A tyrosine flanked by a glutamate and two arginines stands out from a helix of the target, an HNH domain-containing protein. Beside it, a cysteine-bearing loop extends the site for a 94-residue minibinder. Every structure and binding outcome here comes from prediction, with nothing measured.

Target sequence: MDQEGLLFPKSGTKKKRKKHMKSILSGDQPGICYLCGSRQRIEDHHIFFGTGSRTKSEEYGMKAHLCADCHREGPEAVHRYREADLYLKRTAQRQFEKNHTRQQFREIFGKSYLE

Starting binder: NLSPETRELIRRLRRIVRRLRRSLDLSESARNRLRYLADTVGDDAEGVRIRGRIQLAAILRRGRFRRTERLLRAAVAAESAEEFVDRLERIIRQ

Computed backbone of the complex, before any changes:
């Protein structure tokens, strides 16, 4: 069976070579699912989708570590359960707004999830 | 910036979770999930409900809970943080 992962990732991005960008979510830890605490099958979840916001999402750490069940596969996975998806978005926005304005958030991510 | 009401809900949830870990016949995995919930419940009522729901639903899918199954399902179905905590407390009082 072919591998689903990267074979020979090319280096060259400014910040990704040293370590993963820290998540904006307080308490997010590598290897532990942010939502449920599972240590199995941990994946990177990008909180905001959209080609126009990807670079800024990476710059601001708009990601979380989620197990496969919470990310994609379970009935409460963020891809299937709108309330979990919105919870992550609102939580990330609250952290962003500690140092930025809501208007800045709208400009970067397209809308406000807090009004 | 937590309201007094939200702080009280979080405190109640932590107390309930500690008691559930001791009083239910739980797998090691389920005990660890409940400890994680108590340690990381978040800074607002939304986190209490959403994270709590996700963890309880996972515990329900993996275990058998004859006497408490109905109460666990009711807590998972809660529509507010207060309702979630209230329903979870009923499990301890059984």
């Amino acid at each position: 069976m072919d591998q689903e992962g990267l074979l020979f990732p090319k280096s060259g991005t400014k910040k990704k070579r040293k370590k993963h960008m820290k998540s904006i979510l307080s308490g997010d830890q590598p290897g532990i699912c942010y939502l449920c605490g599972s240590r199995q099958r941990i994946e990177d979840h990008h909180i905001f989708f959209g080609t126009g916001s990807r670079t800024k999402s990476e710059e601001y750490g708009m990601k979380a570590h989620l197990c496969a069940d919470c990310h994609r596969e379970g009935p409460e996975a963020v891809h299937r359960y709108r309330e979990a998806d919105l919870y992550l978005k609102r939580t990330a926005q609250r952290q962003f707004e500690k140092n930025h304005t809501r208007q800045q958030f709208r400009e970067i991510f397209g809308k406000s999830y807090l009004e | 910036n937590l309201s007094p009401e939200t702080r009280e809900l979080i405190r109640r949830l932590r107390r309930i979770v500690r008691r559930l870990r001791r009083s239910l016949d739980l797998s090691e995995s389920a005990r660890n999930r409940l400890r994680y919930l108590a340690d990381t419940v978040g800074d607002d009522a939304e986190g209490v409900r959403i994270r709590g729901r996700i963890q309880l639903a996972a515990i329900l899918r993996r275990g058998r809970f004859r006497r408490t199954e109905r109460l666990l399902r009711a807590a998972v179905a809660a529509e507010s943080a207060e309702e979630f905590v209230d329903r979870l407390e009923r499990i301890i009082r059984q």

At the start, binder helix 3 rests Glu46, Ile50 and Arg51 against that tyrosine, target Tyr87, while binder Tyr36, on helix 2, covers the target loop from Ile32 to Gly37. Each round mutates the template, the best binder so far.

## Round 1

Arg33Ser/Ala57Ile/Ala58Lys is predicted to strengthen binding and becomes the template. On helix 3, Ile57 packs against target Glu76, and Lys58 reaches target Cys36 and pairs with Asp69, where the alanines offered little. Binder Arg61 switches from target Glu76 to Asp69, while Ser33 stays peripheral. The longer side chains plausibly help, though no mutation is tested alone.

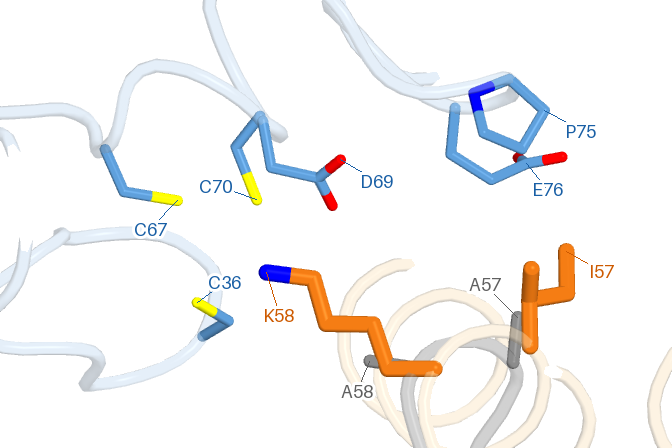
Ala58Lys and Ala57Ile near target Cys36, Asp69 and Glu76, with old side chains gray, new ones orange and target residues blue. Each close-up shows one of several predicted models, with close polar atoms joined by dashes; the text follows the consensus of the predictions, so the two can differ.

## Round 2

Tyr36Gln/Lys58Ala/Arg61Tyr is predicted to bind far worse. The variant cannot be placed reliably, so its contacts are unknown. It gives up the ring covering the target loop and the charges facing target Asp69, and either loss could contribute.

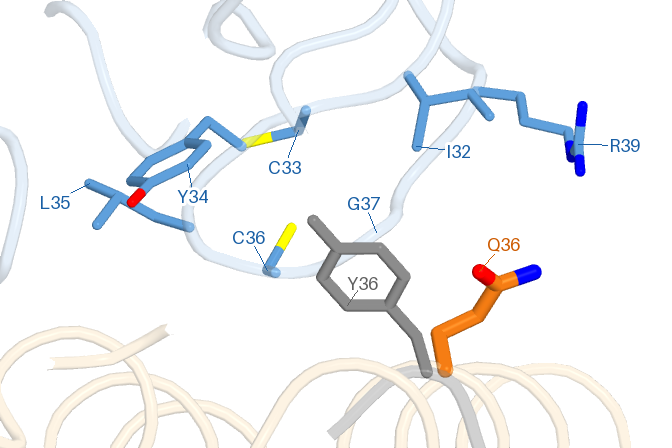
Tyr36Gln, overlaid on the template's pose, beside target Ile32, Tyr34 and Cys36.

## Round 3

Glu46Gln leaves predicted binding about the same, and the template stays. Glutamate lies against target Tyr87 and forms salt bridges with target Arg90 and Arg94, whereas glutamine only grazes this patch. Those bridges appear dispensable, perhaps because water competes for the charges.

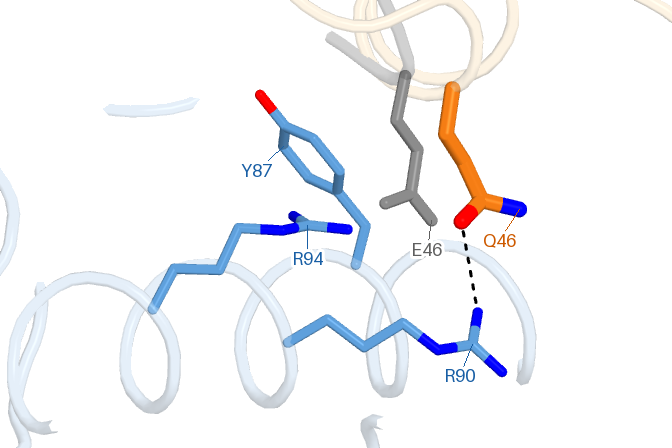
Glu46Gln facing target Tyr87, Arg90 and Arg94.

## Round 4

With Asp44Pro/Ile54Val, the modelled interaction gets weaker. The shorter valine loses isoleucine's packing against target Leu35, and binder Tyr36, Arg51 and Gln55 lose hydrogen bonds. Position 44 makes little contact either way, but proline could constrain the binder's loop, so the cause stays open.

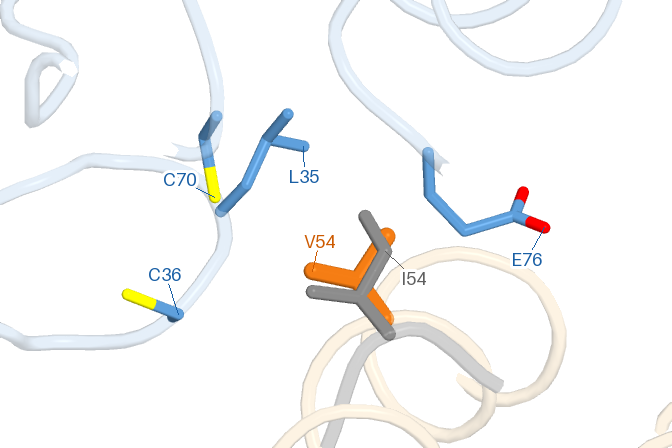
Ile54Val among target Leu35, Cys36, Cys70 and Glu76.

## Round 5

Val48Ile is predicted to stabilize the complex and is carried forward. Neither side chain at this helix 3 position keeps contact with the target, so the contacts do not explain the gain.

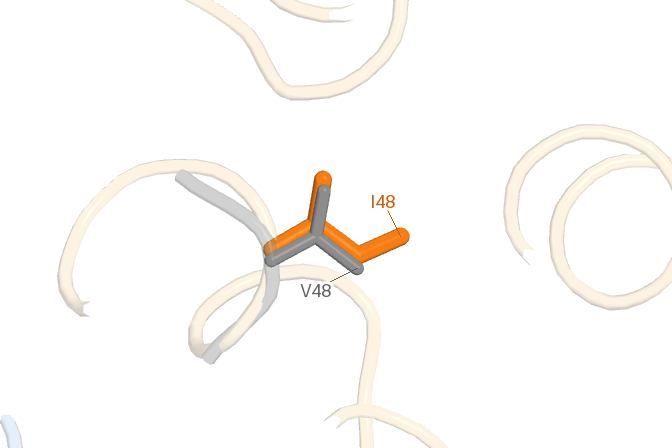
Val48Ile, with no target residue near enough to draw.

## Round 6

Ser33Met/Asp43Gln/Arg51Met makes little difference to modelled binding and is set aside. Met51 packs against target Tyr34, Leu35 and Tyr87 but lacks arginine's hydrogen bonds to the tyrosines. In the binder's loop, Gln43 gains hydrogen bonds to target Tyr34 and the Ser26 backbone, possibly compensating. Met33 stays marginal.

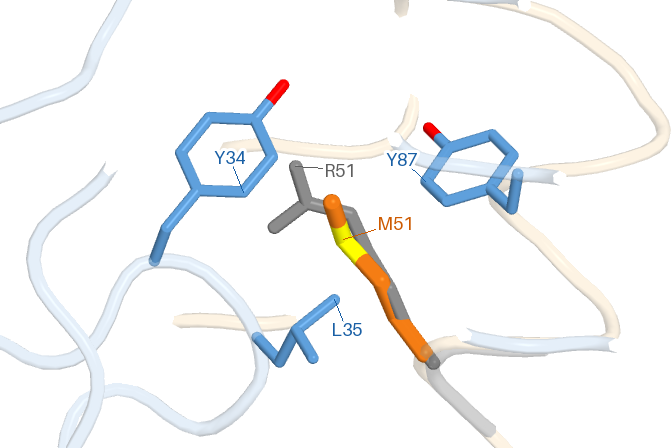
Arg51Met beside target Tyr34, Leu35 and Tyr87.

## Round 7

Arg53Ile/Lys58Trp is predicted to destabilize the complex severely, and no dependable pose emerges. In the template, Arg53 engages target Glu76 and Tyr81, and Lys58 pairs with target Asp69. Hydrophobic replacements probably suit this acidic patch poorly.

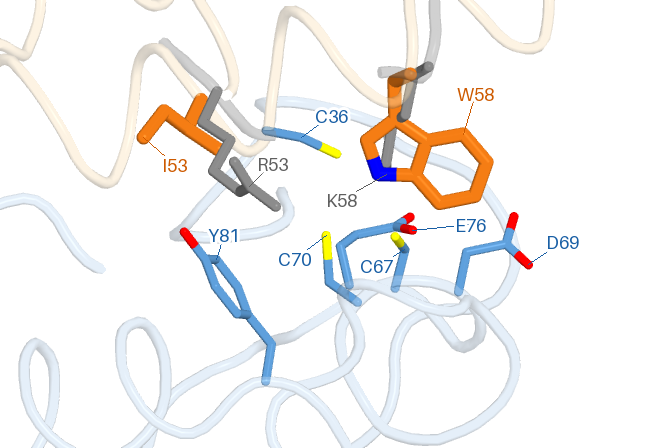
Lys58Trp and Arg53Ile near target Asp69, Glu76 and Tyr81.

## Round 8

Glu46Gln/Arg49Asn/Lys58Arg is predicted to weaken binding greatly. The short, neutral Asn49 loses the salt bridge to target Glu83. Arg58 still touches target Cys36 but no longer pairs with Asp69, and Gln46 trades its salt bridges for hydrogen bonding to target Arg94. Since Glu46Gln alone is tolerated, suspicion falls on the other two.

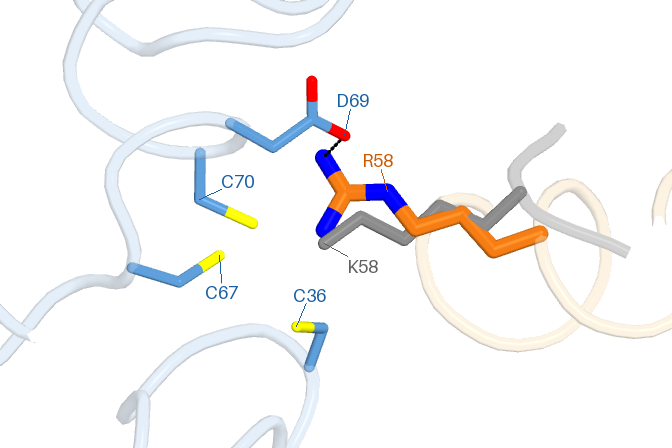
Lys58Arg beside target Cys36 and Asp69.

## Round 9

The modelled interaction gets far weaker with Gly47Trp/Arg49Tyr. Trp47 adds packing against target Tyr87, but Tyr49 loses hold of target Glu83, and binder Tyr36 gives up its hydrogen bonds to the target backbone. Lost charge, added bulk or both may be responsible.

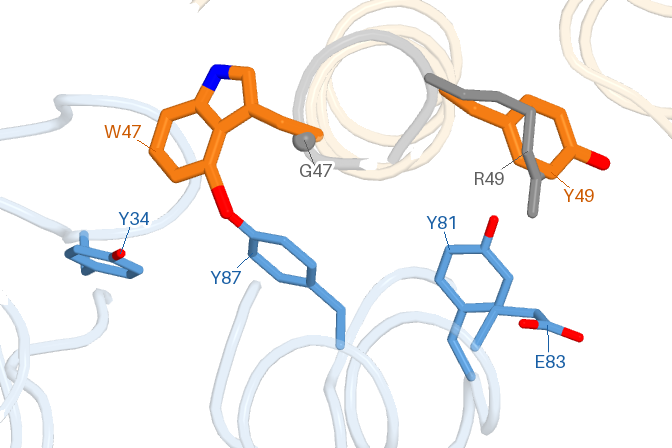
Arg49Tyr and Gly47Trp near target Glu83 and Tyr87.

## Round 10

Tyr36Lys/Asp44Tyr/Arg61His is predicted to bind worse. Of tyrosine's broad contact with the target loop, Lys36 retains only Gly37, and His61 lets go of target Asp69. Tyr44 exchanges a salt bridge with target Arg94 for packing there and on Thr91, plus hydrogen bonding to Gln95, which apparently cannot cover the losses.

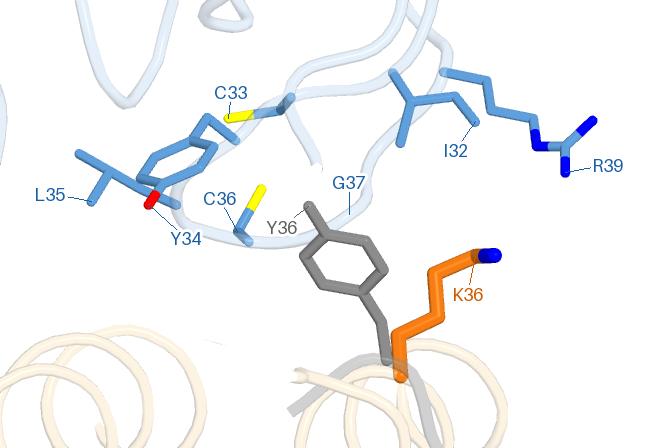
Tyr36Lys over target Tyr34, Cys36 and Gly37.

## Round 11

Arg49Tyr alone is predicted to weaken binding sharply. Tyrosine merely brushes target Glu83, where arginine forms a salt bridge, and binder Arg51, Arg53 and Gln55 also lose contacts. This suggests that the charge pair helps seat helix 3, and its loss could be enough to account for round 9.

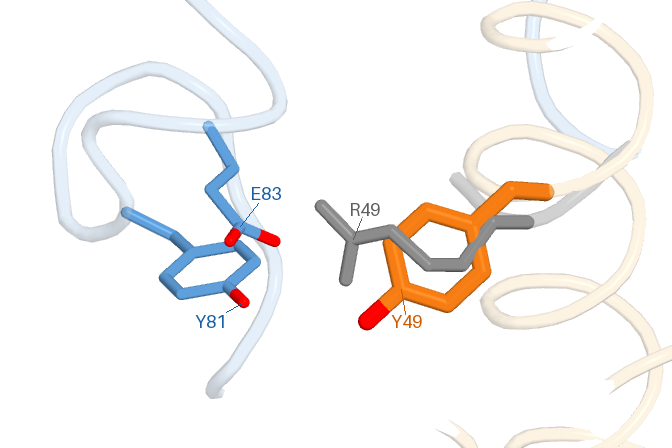
Arg49Tyr facing target Tyr81 and Glu83.

## Round 12

Thr68Ser leaves the modelled interaction essentially unchanged and is not kept. This helix 4 position has no lasting target contact with either residue.

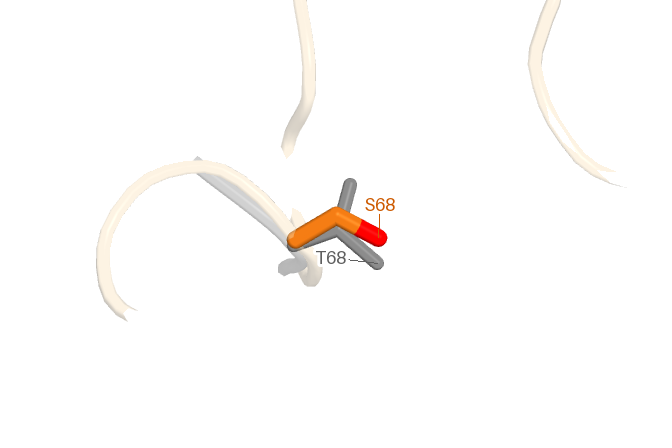
Thr68Ser, with no target residue within drawing range.

## Round 13

Arg49Tyr/Arg61Val is predicted to bind far worse. The salt bridges to target Glu83 and Asp69 disappear. Arg49Tyr is so costly alone that little can be inferred about Val61.

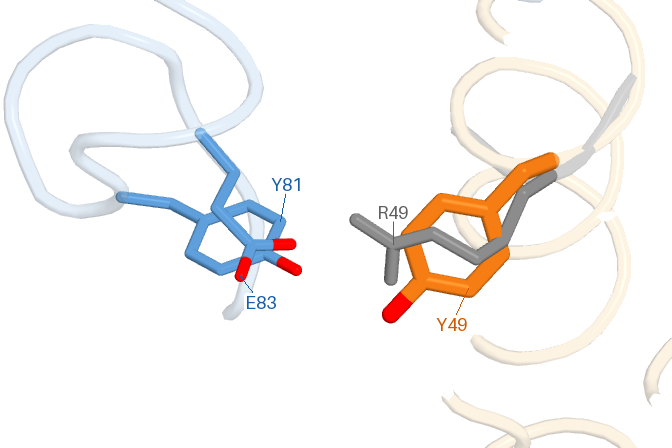
Arg49Tyr alongside target Tyr81 and Glu83.

## Round 14

With Ile50Met/Gln55Thr, the modelled interaction gets stronger, giving a new template. Met50 keeps isoleucine's partners, target Glu83 and Tyr87, while Thr55 releases the backbone of target Cys36. Contacts on helix 2 rearrange: binder Tyr36 moves its hydrogen bonding from the backbone of target Cys33 and Tyr34 to that of Gly27, and binder Ser33 and Thr40 settle against target Gly37 and Gly27, respectively. This new fit may underlie the gain, which cannot be assigned to either mutation.

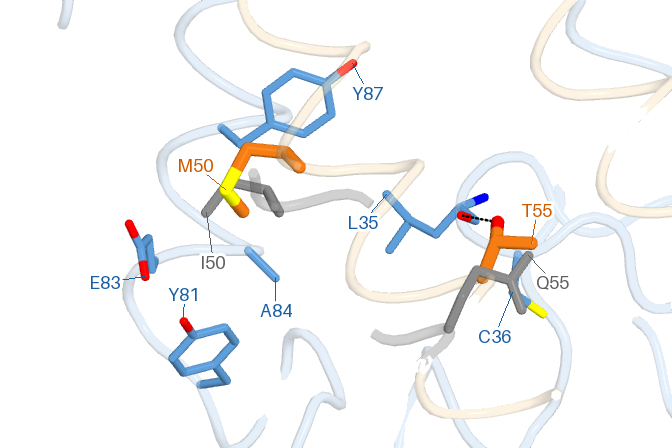
Ile50Met and Gln55Thr with target Leu35, Cys36, Glu83 and Tyr87.

## Round 15

Ile54Val/Thr55Phe/Arg61Lys is predicted to bind about as well as the template, which stays. Val54 meets target Cys36 instead of Leu35, Phe55 hardly engages, and Lys61 drops the bridge to target Asp69. New contacts from binder Leu37 to target Cys36 and binder Asp43 to target Gln95 may balance this.

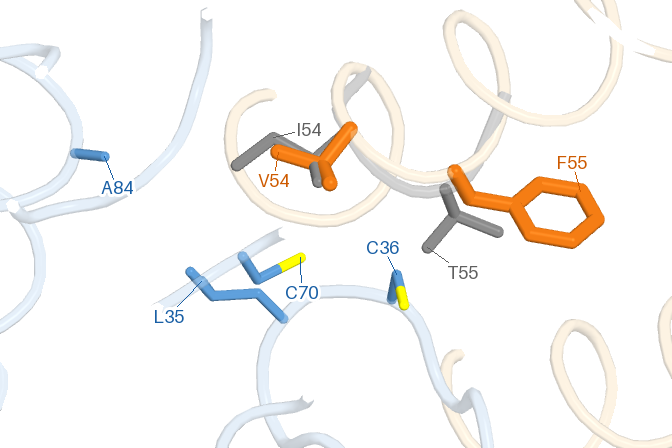
Ile54Val and Thr55Phe near target Leu35 and Cys36.

## Round 16

Tyr36Trp is predicted to destabilize the complex. Tryptophan covers target Tyr34 through Gly37 but loses tyrosine's contact with target Ile32 and its hydrogen bond to Gly27. Binder Ser33 and Thr40 lose contacts too, suggesting that the larger ring displaces helix 2.

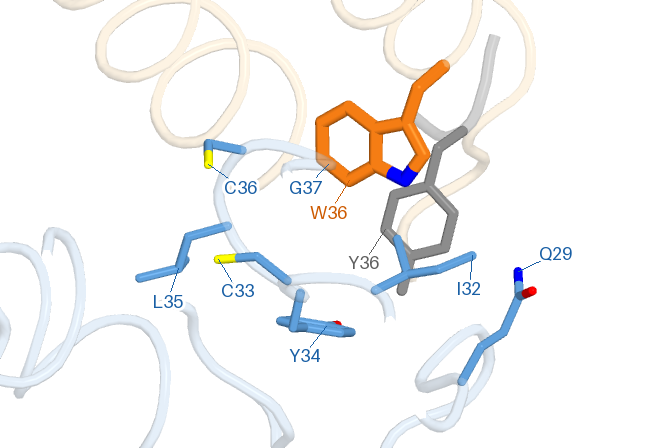
Tyr36Trp against the target loop from Ile32 to Gly37.

## Round 17

Glu46Thr/Met50Leu is predicted to weaken binding. Thr46 hydrogen-bonds to target Arg94 but lacks glutamate's salt bridges and its packing against target Tyr87. Leu50 adds contact with target Tyr81 and Ala84, yet helix 2 largely returns to its earlier contacts. That reversal may be the cost, and either mutation could cause it.

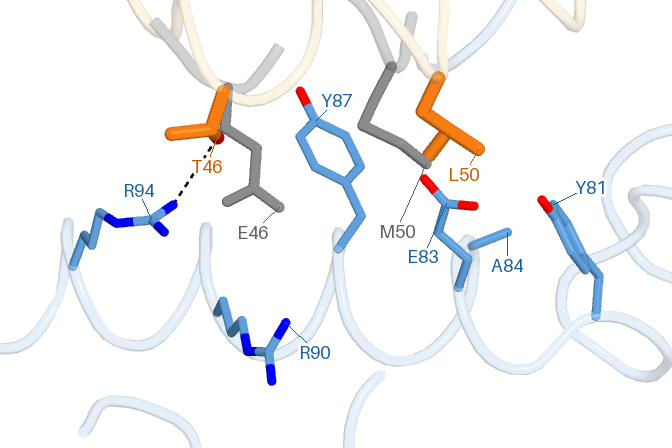
Met50Leu and Glu46Thr near target Glu83, Tyr87 and Arg94.

## The resulting design

The best design is the round 14 template, carrying Arg33Ser/Val48Ile/Ile50Met/Gln55Thr/Ala57Ile/Ala58Lys. It is predicted to bind far better than the start, with a confidently modelled interface.

Final binder: NLSPETRELIRRLRRIVRRLRRSLDLSESARNSLRYLADTVGDDAEGIRMRGRITLIKILRRGRFRRTERLLRAAVAAESAEEFVDRLERIIRQ

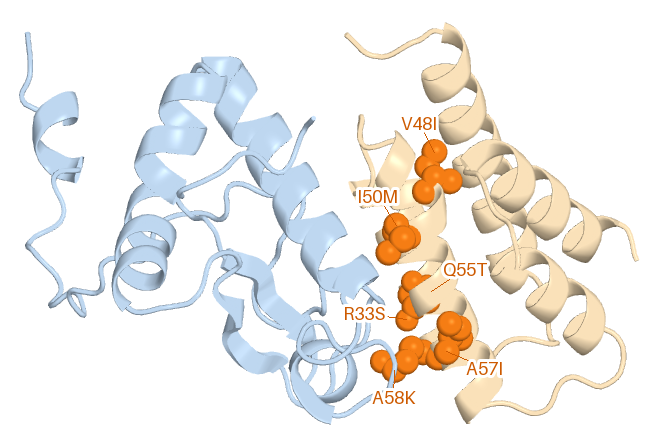
The final complex, with the target pale blue, the binder pale orange and side chains that differ from the start as orange spheres.

## What this target wants

The predictions favor a helix that presents positive charges to the target's acidic residues. The clearest case is binder Arg49 opposite target Glu83, since every variant replacing it fares far worse. Binder Arg53 at target Glu76 and binder Lys58 at target Asp69 also look useful, though the evidence comes from combined mutations. The salt bridges of binder Glu46 and Arg61 appear less essential.

Among these charges, the favored binder packs Met50 and Arg51 against target Tyr87, Ile54 against target Leu35 and Ile57 against target Glu76. Met50 is favored together with a small Thr55, and Ile48 helps without steady target contact. On helix 2, the predictions prefer tyrosine at position 36, where it combines ring packing with hydrogen bonding to the target backbone.

They argue against enlarging that ring to tryptophan or removing the charge at binder position 49. Less certainly, they disfavor flexible polar residues at 36, proline at 44 and hydrophobic replacements at 53 and 58.